Minibinder changes against a Thermodesulfatator FmdE domain protein

A methionine, set in a strand among leucines and valines, marked this site on the formylmethanofuran dehydrogenase subunit E domain-containing protein from Thermodesulfatator. The neighbouring loops carried charged side chains. No binder described here was made or assayed, and all structures and outcomes were computed.

Target sequence: MLLVDLELKVIAEKHGHLCPYLALGWRVGLFFKNFLLKKEFTSFENFFVLAYAHSCALSALELMNFKISCENIGEHVYVLQTITGDALSMIAVNAEIIIPPRELEELTWKIKSDTALYYEKAHYSYLFDNWIVDILNASEEELFVFPHERV

Starting binder, 63 residues: MIIDLGDRRYRAYPLPRRRSPDGEEYVPVLVTVEPSGRRVLIQLRADDADPAEIERVVREALQ

Computed backbone of the complex, before any changes:
Amino acid sequence: MLLVDLELKVIAEKHGHLCPYLALGWRVGLFFKNFLLKKEFTSFENFFVLAYAHSCALSALELMNFKISCENIGEHVYVLQTITGDALSMIAVNAEIIIPPRELEELTWKIKSDTALYYEKAHYSYLFDNWIVDILNASEEELFVFPHERV
Amino acid sequence: MIIDLGDRRYRAYPLPRRRSPDGEEYVPVLVTVEPSGRRVLIQLRADDADPAEIERVVREALQ
């Protein structure tokens, strides 16, 4: 029973569930929407988000009305592009926040192998929700890695 | 590409070339510092994106 922003709740309902990568995609989309608003763009139809990883984050971005392309190399890097392919903004996601906690991975294995005890399943749900909360509450500086300026 | 400084290691992964709005092409380089896992994203002009220059820029950015 997570308390989340109404927009994310609607996105999660349309997607079918709330997960850490859906929350991540929503945070990425908010960053790019704010970037475009600061630049006084009036339409998102002329902009794409290029993702370098397949995940539920793409579903969140699509539900936020971005056009999406994916060149999957397994890295959580997102590029805001014009329709001509010009890169306007680029962010990477901090690995420390996006890597599943080790205990969660262990519990996932037990659940998949049908060896998890009742309290282990409950603990899994707790850790899963905390991971979502960590992504939602992270500052942009904690969540994202921004490009260094060119020298 | 692996850059070993004895007490730490950098893994640098160049991403596909991208064009900025001014028409200039660049190569973004995603750098992971080991063992900490800290990440840095560096932008190099495409003309400067050879292995020696990547190593030099990474060393400067992470010093």

Each candidate was built from, and compared with, the best design so far, called the template. All changes were to the binder, and residues not labelled as the target's belong to the binder.

Candidate 1. With tyrosine 13 to glutamine, leucine 15 to alanine, serine 20 to glycine and leucine 41 to arginine in place, the binder was predicted to bind far worse. No reliable pose emerged. Tyr13 had rested on target Ile73, Leu15 on target Val77, and Leu41 on target Met90 and Pro147, while Ser20 made little contact. Removing nonpolar surface and putting a charge beside methionine could both have hurt.

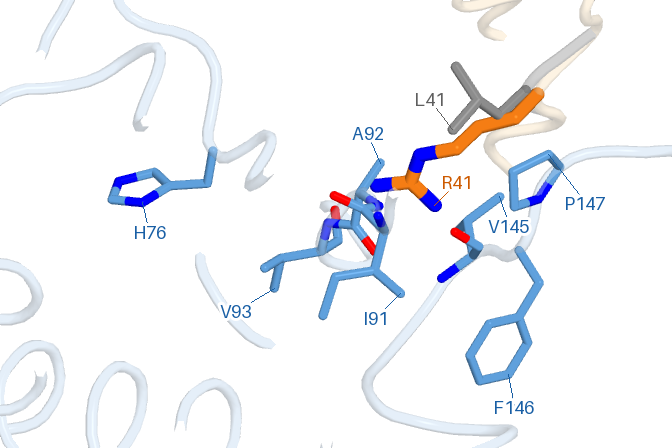
Leucine 41 to arginine, overlaid on the template's pose near target Ala92, Val145 and Pro147, with the old side chain gray, the new one orange and target residues blue. Each close-up shows one of several predicted models, with close polar atoms joined by dashes; the discussion ignores those that don't recur across predictions.

Candidate 2. It would seem that leucine 15 to alanine, on its own, left predicted affinity far lower. Again the binder could not be placed with confidence. Alanine's methyl group was probably too short to cover target Val77 as the loop leucine had.

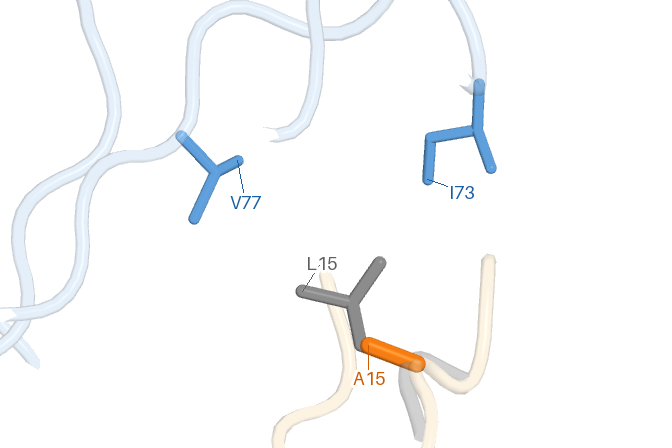
Leucine 15 to alanine, overlaid on the template's pose near target Ile73 and Val77.

Candidate 3. For glutamine 43 to valine, predicted affinity was lower than the template's. Gln43, on the fifth strand, had lain against target Pro147, and the variant had no dependable pose. A short, branched side chain may have lacked the reach needed here.

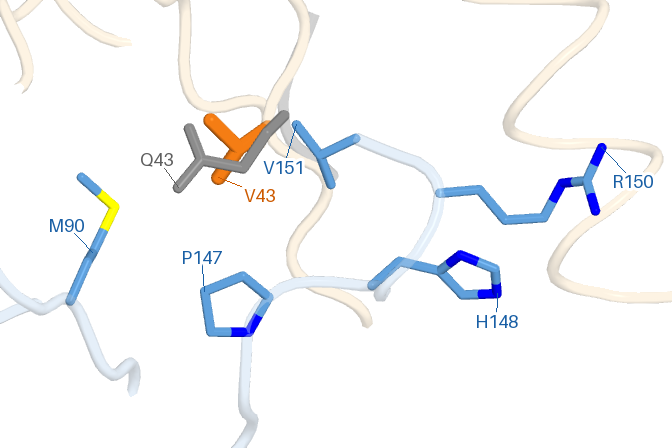
Glutamine 43 to valine, with target Met90, Pro147 and His148.

Candidate 4. Tyrosine 26 to tryptophan with arginine 45 to lysine gave predicted parity. The larger ring settled against target Arg150, which Tyr26 had only grazed, while Lys45 lost the contact Arg45 had made with that residue. The effects may have cancelled, and the starting design remained the template.

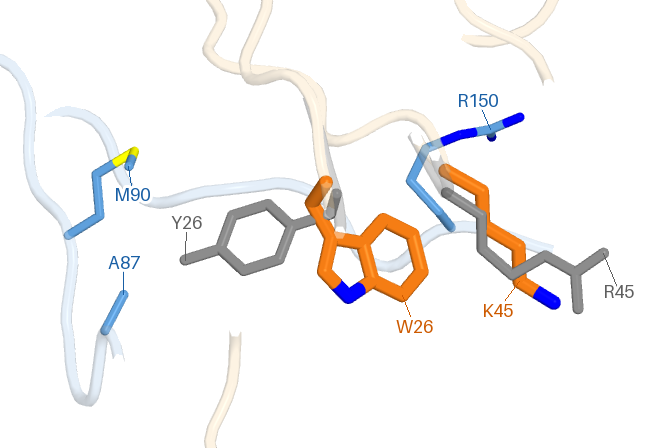
Tyrosine 26 to tryptophan and arginine 45 to lysine, with target Ala87, Met90 and Arg150.

Candidate 5. With leucine 15 to lysine, proline 16 to phenylalanine, arginine 18 to glutamate and leucine 30 to tyrosine, modelled binding was far weaker. No trustworthy pose was found. The old residues had met target Val77, Tyr52, Glu71 and Glu75. Lysine may have suited the valine poorly, and Glu18 may have repelled target Glu71, but blame could not be assigned.

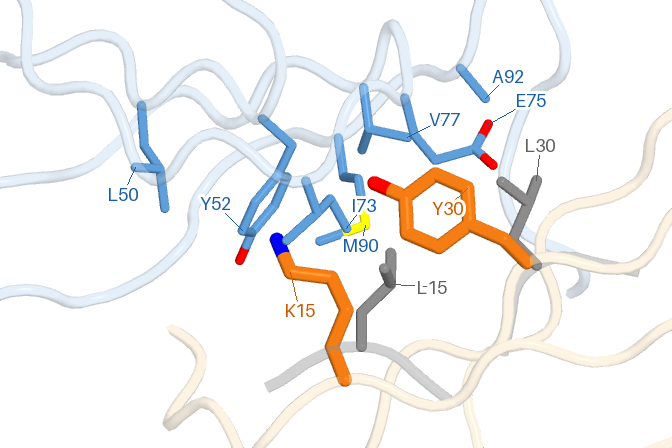
Leucine 30 to tyrosine and leucine 15 to lysine, overlaid on the template's pose near target Tyr52, Glu75 and Val77.

Candidate 6. Arginine 18 to leucine appeared to leave predicted affinity far higher. Arg18, on the third strand, had formed a hydrogen bond to target Tyr52 and a salt bridge to target Glu71. Leucine gave up both and nestled against target Val79 and Ala87, while Gln43 gained contact with target Met90. Covering nonpolar surface was apparently worth more than polar pairings that must compete with water. This became the template.

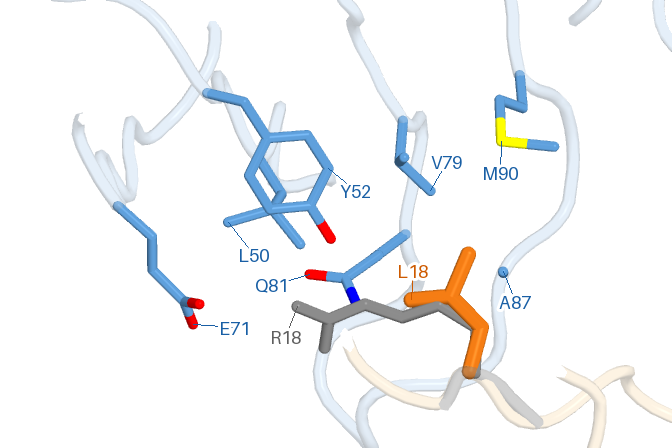
Arginine 18 to leucine, with target Tyr52, Glu71, Val79 and Ala87.

Candidate 7. For leucine 15 to isoleucine, glutamate 24 to aspartate, tyrosine 26 to phenylalanine and glutamine 43 to asparagine, computed affinity fell below the template's. Ile15 kept its partners, but Pro16 left target Tyr52, and the ring at 26 shifted from target Arg150 to Ala87. Asp24 lost the salt bridge to target Arg150, and Asn43 lost the packing on target Met90, Pro147 and Arg150, holding only a backbone bond to target His148. Shortening these two side chains was a plausible cause.

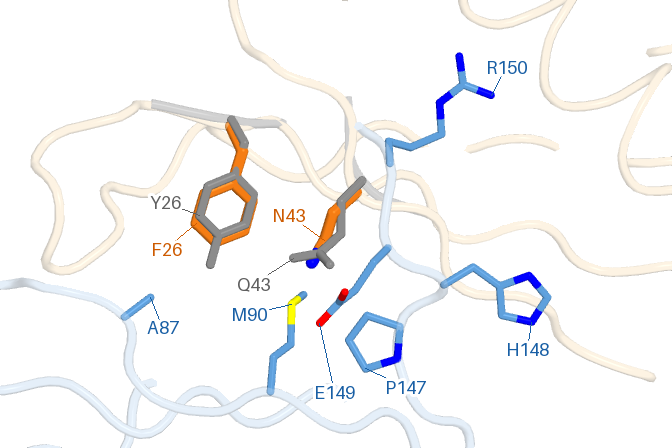
Glutamine 43 to asparagine and tyrosine 26 to phenylalanine, with target Ala87, Met90, Pro147 and Arg150.

Candidate 8. Leucine 18 to glutamine gave a predicted affinity loss. Glutamine still touched target Val79 and Ala87 and restored the hydrogen bond to target Tyr52, though Gln43 slipped off target Met90. The bond presumably did not repay the cost of placing an amide on a nonpolar patch.

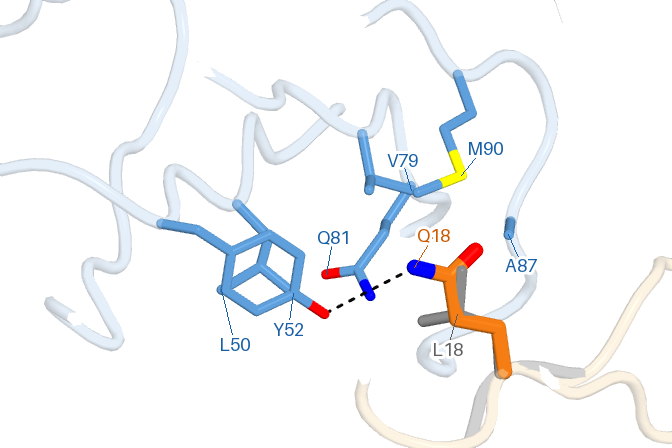
Leucine 18 to glutamine, with target Tyr52, Val79 and Ala87.

Candidate 9. With tyrosine 13 to phenylalanine, threonine 32 to glutamine, leucine 41 to valine and glutamine 43 to valine, the binder was expected to bind worse. Phe13 let go of target Ile73 and Glu75, Val41 kept leucine's contacts, and position 32 stayed clear of the target. Val43 lost glutamine's packing and its hydrogen bond to the target His148 backbone, consistent with candidate 3.

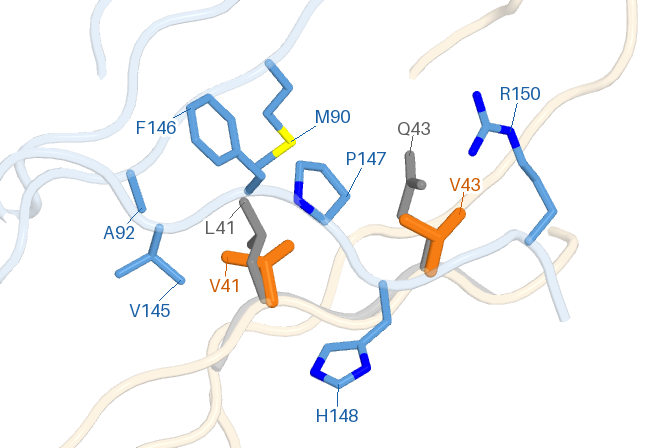
Leucine 41 to valine and glutamine 43 to valine, with target Met90, Pro147 and His148.

Candidate 10. It would seem that arginine 19 to asparagine, serine 20 to alanine, glutamate 24 to arginine and arginine 39 to threonine left predicted affinity far lower. Salt bridges to target Asp86, Arg150 and Glu75 disappeared from positions 19, 24 and 39 respectively, as did Arg19's hydrogen bond to the target Thr84 backbone. Position 20 remained marginal. The combined loss of charge pairing probably mattered.

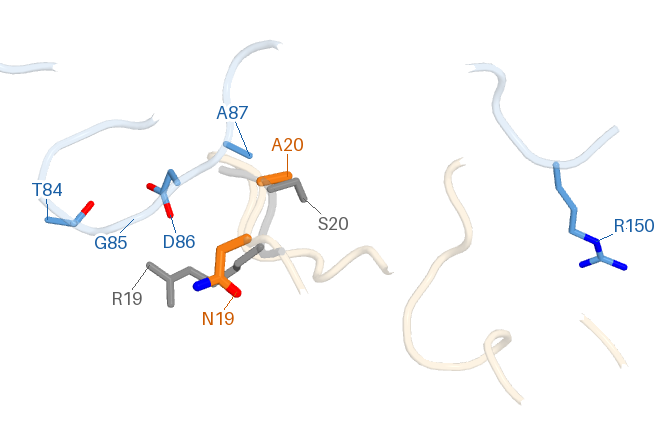
Arginine 19 to asparagine and serine 20 to alanine, with target Thr84, Asp86 and Ala87.

Candidate 11. For leucine 18 to threonine with leucine 41 to phenylalanine, predicted affinity was far below the template's. Thr18 left target Val79 and Ala87 for Met90. Phe41 spread onto target Val77, Ile91, Ala92, Val145 and Phe146, yet the wider contact did not save the pair. The cause could have been lost cover at 18, crowding at 41, or both.

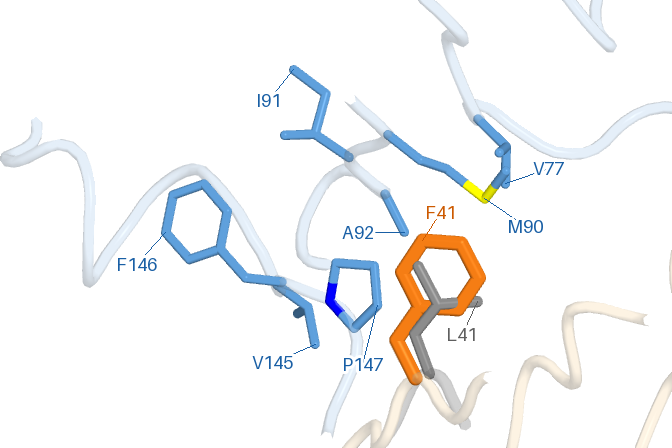
Leucine 41 to phenylalanine, with target Val77, Met90, Ala92 and Phe146.

Candidate 12. Tyrosine 13 to arginine with valine 40 to alanine gave a predicted affinity gain. Arg13, on the second strand, kept tyrosine's packing on target Ile73 and Glu75, adding a hydrogen bond to the Ile73 backbone and a salt bridge to Glu75. Ala40 eased off target His148, and Leu41 reached target Ala92. Arginine's long stem and charged tip suited this mixed surface, although neither change was tried alone. Both entered the template.

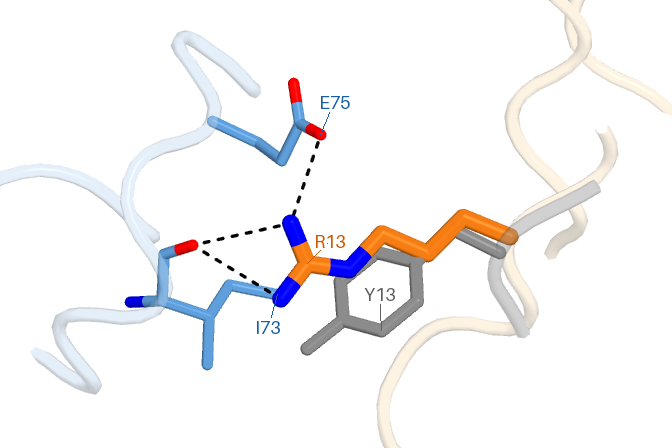
Tyrosine 13 to arginine, with target Ile73 and Glu75.

Candidate 13. With serine 20 to alanine and isoleucine 42 to phenylalanine, the binder was predicted to bind about the same. Position 20 still only brushed the target, and Phe42 lay on target His148 as isoleucine had. Asp22 and Glu24 gained salt bridges to target Arg150, while Leu41 lost target Ala92. The template was kept.

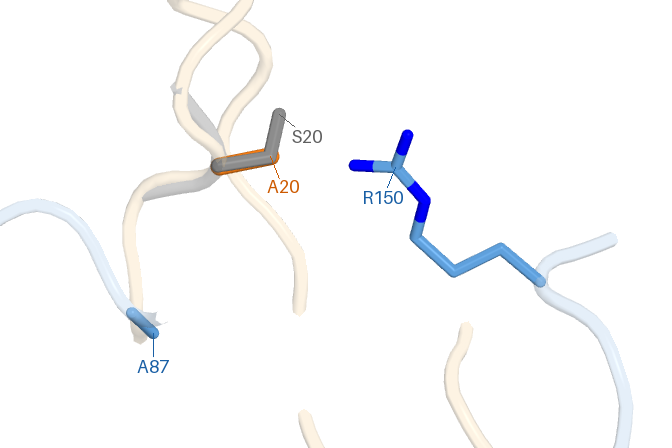
Serine 20 to alanine, with target Ala87 and Arg150.

Candidate 14. Isoleucine 42 to phenylalanine alone seemed to leave predicted affinity where it was. Either side chain could rest on target His148, and the ring found no new partner. Leu41 again lost target Ala92, and the change was not adopted.

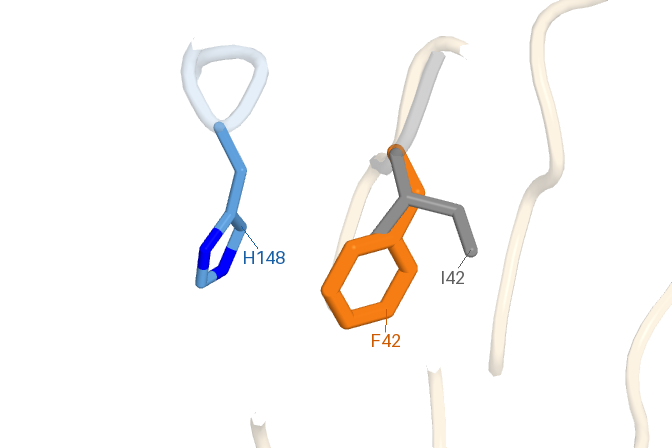
Isoleucine 42 to phenylalanine, with target His148.

Candidate 15. For leucine 18 to phenylalanine, arginine 39 to serine, alanine 40 to valine and aspartate 48 to glutamate, computed affinity was far lower than the template's. Phe18 added target Met90 to leucine's partners, Ser39 traded the bridge to target Glu75 for contact with target Val145, Val40 stayed peripheral, and Glu48 paired with target Arg150. Gln43 lost its hold on target Pro147 and His148. The bulky ring may have shifted the binder, but it was not tested separately.

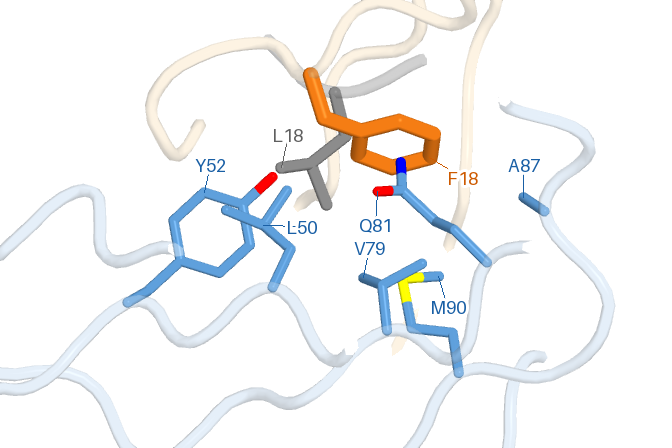
Leucine 18 to phenylalanine, with the template overlaid on the new pose near target Val79, Ala87 and Met90.

Candidate 16. Leucine 30 to isoleucine with arginine 39 to glutamate gave predicted parity. Ile30 kept target Glu75 and added target Val77. Glu39 exchanged the Glu75 salt bridge for packing and a hydrogen bond to the backbone at target Ala95, while Arg13 lost target Ile73. The bridge from 39 thus looked replaceable in this setting. The template stood.

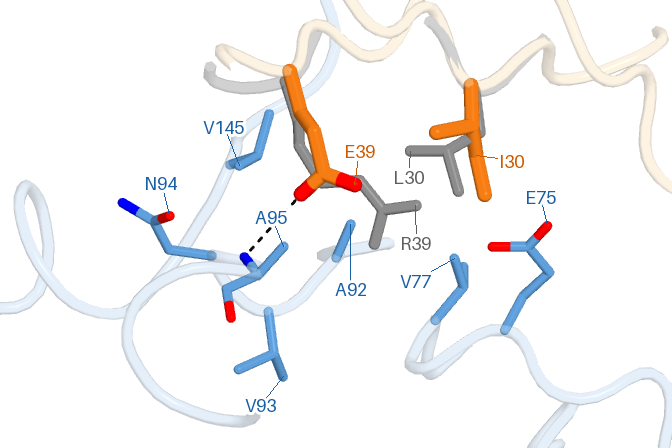
Arginine 39 to glutamate and leucine 30 to isoleucine, with target Glu75, Val77 and Ala95.

Candidate 17. With serine 20 to alanine, tyrosine 26 to phenylalanine, valine 33 to glutamate and isoleucine 42 to phenylalanine, the binder was predicted to bind better. Tyr26 had only skimmed target Ala87, whereas Phe26 sat against both it and target Arg150. Position 33 made no steady contact, and the other two changes had been neutral in candidate 13. Closer ring packing was a reasonable explanation, though Glu33 or the combination could have contributed. All four entered the template.

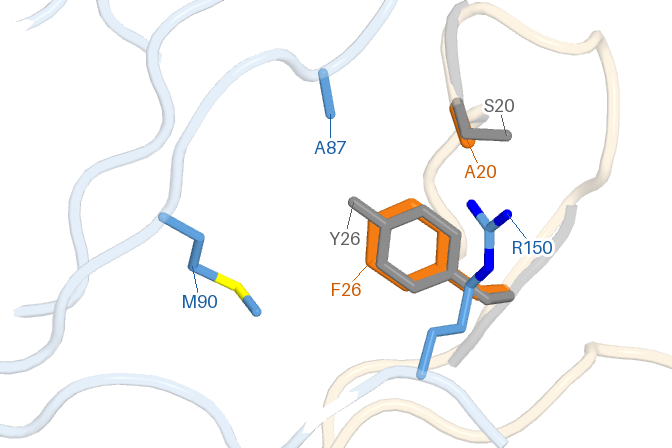
Tyrosine 26 to phenylalanine and serine 20 to alanine, with target Ala87, Met90 and Arg150.

Candidate 18. It would seem that leucine 41 to methionine left predicted affinity unchanged. Methionine kept the packing on target Met90, Ile91 and Pro147 and the backbone pairing with target His148, adding target Ala92. A flexible nonpolar chain of similar size apparently served equally well, and Leu41 was retained.

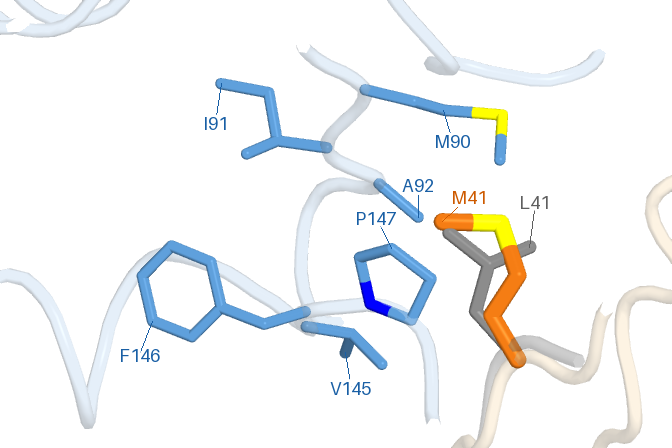
Leucine 41 to methionine, with target Met90, Ile91, Ala92 and Pro147.

Candidate 17, which also carried the changes from candidates 6 and 12, was the best overall. Its modelled interface was confident, and it was predicted to bind far better than the start.

Final sequence: MIIDLGDRRYRARPLPRLRAPDGEEFVPVLVTEEPSGRRALFQLRADDADPAEIERVVREALQ

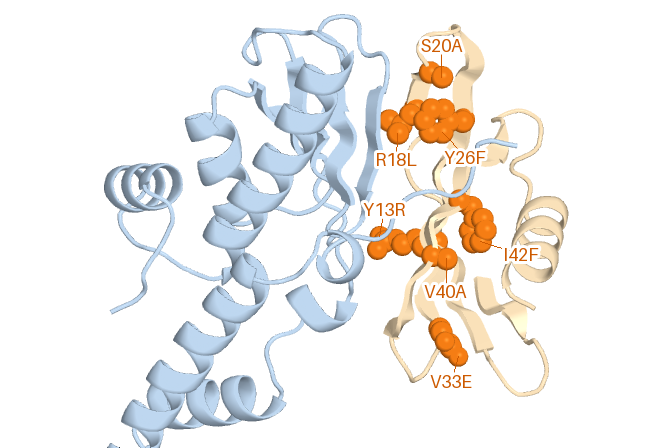
The final complex, with the target pale blue, the binder pale orange and side chains that differ from the start as orange spheres.

The predictions favored medium-sized nonpolar side chains on the target's strands: Leu18 on target Val79 and Ala87, Leu15 on target Tyr52 and Val77, and leucine or methionine at 41 on target Met90 and Pro147. Backbone bonds from 19 to target Ala87 and from 41 to target His148 framed this packing, and Gln43 supplied both reach and a hydrogen bond. Around it, with less certain individual credit, the favored design placed Arg13 at target Ile73 and Glu75, Arg19 at target Asp86, and Asp22, Glu24 and Phe26 at target Arg150. Position 42 accepted isoleucine or phenylalanine.

The clearest things to avoid were alanine at 15, arginine or glutamine at 18, and valine at 43. Removing several salt bridges at once was also disfavored, and phenylalanine at 18 or 41 appeared only in candidates predicted to bind far worse, despite touching more of the target.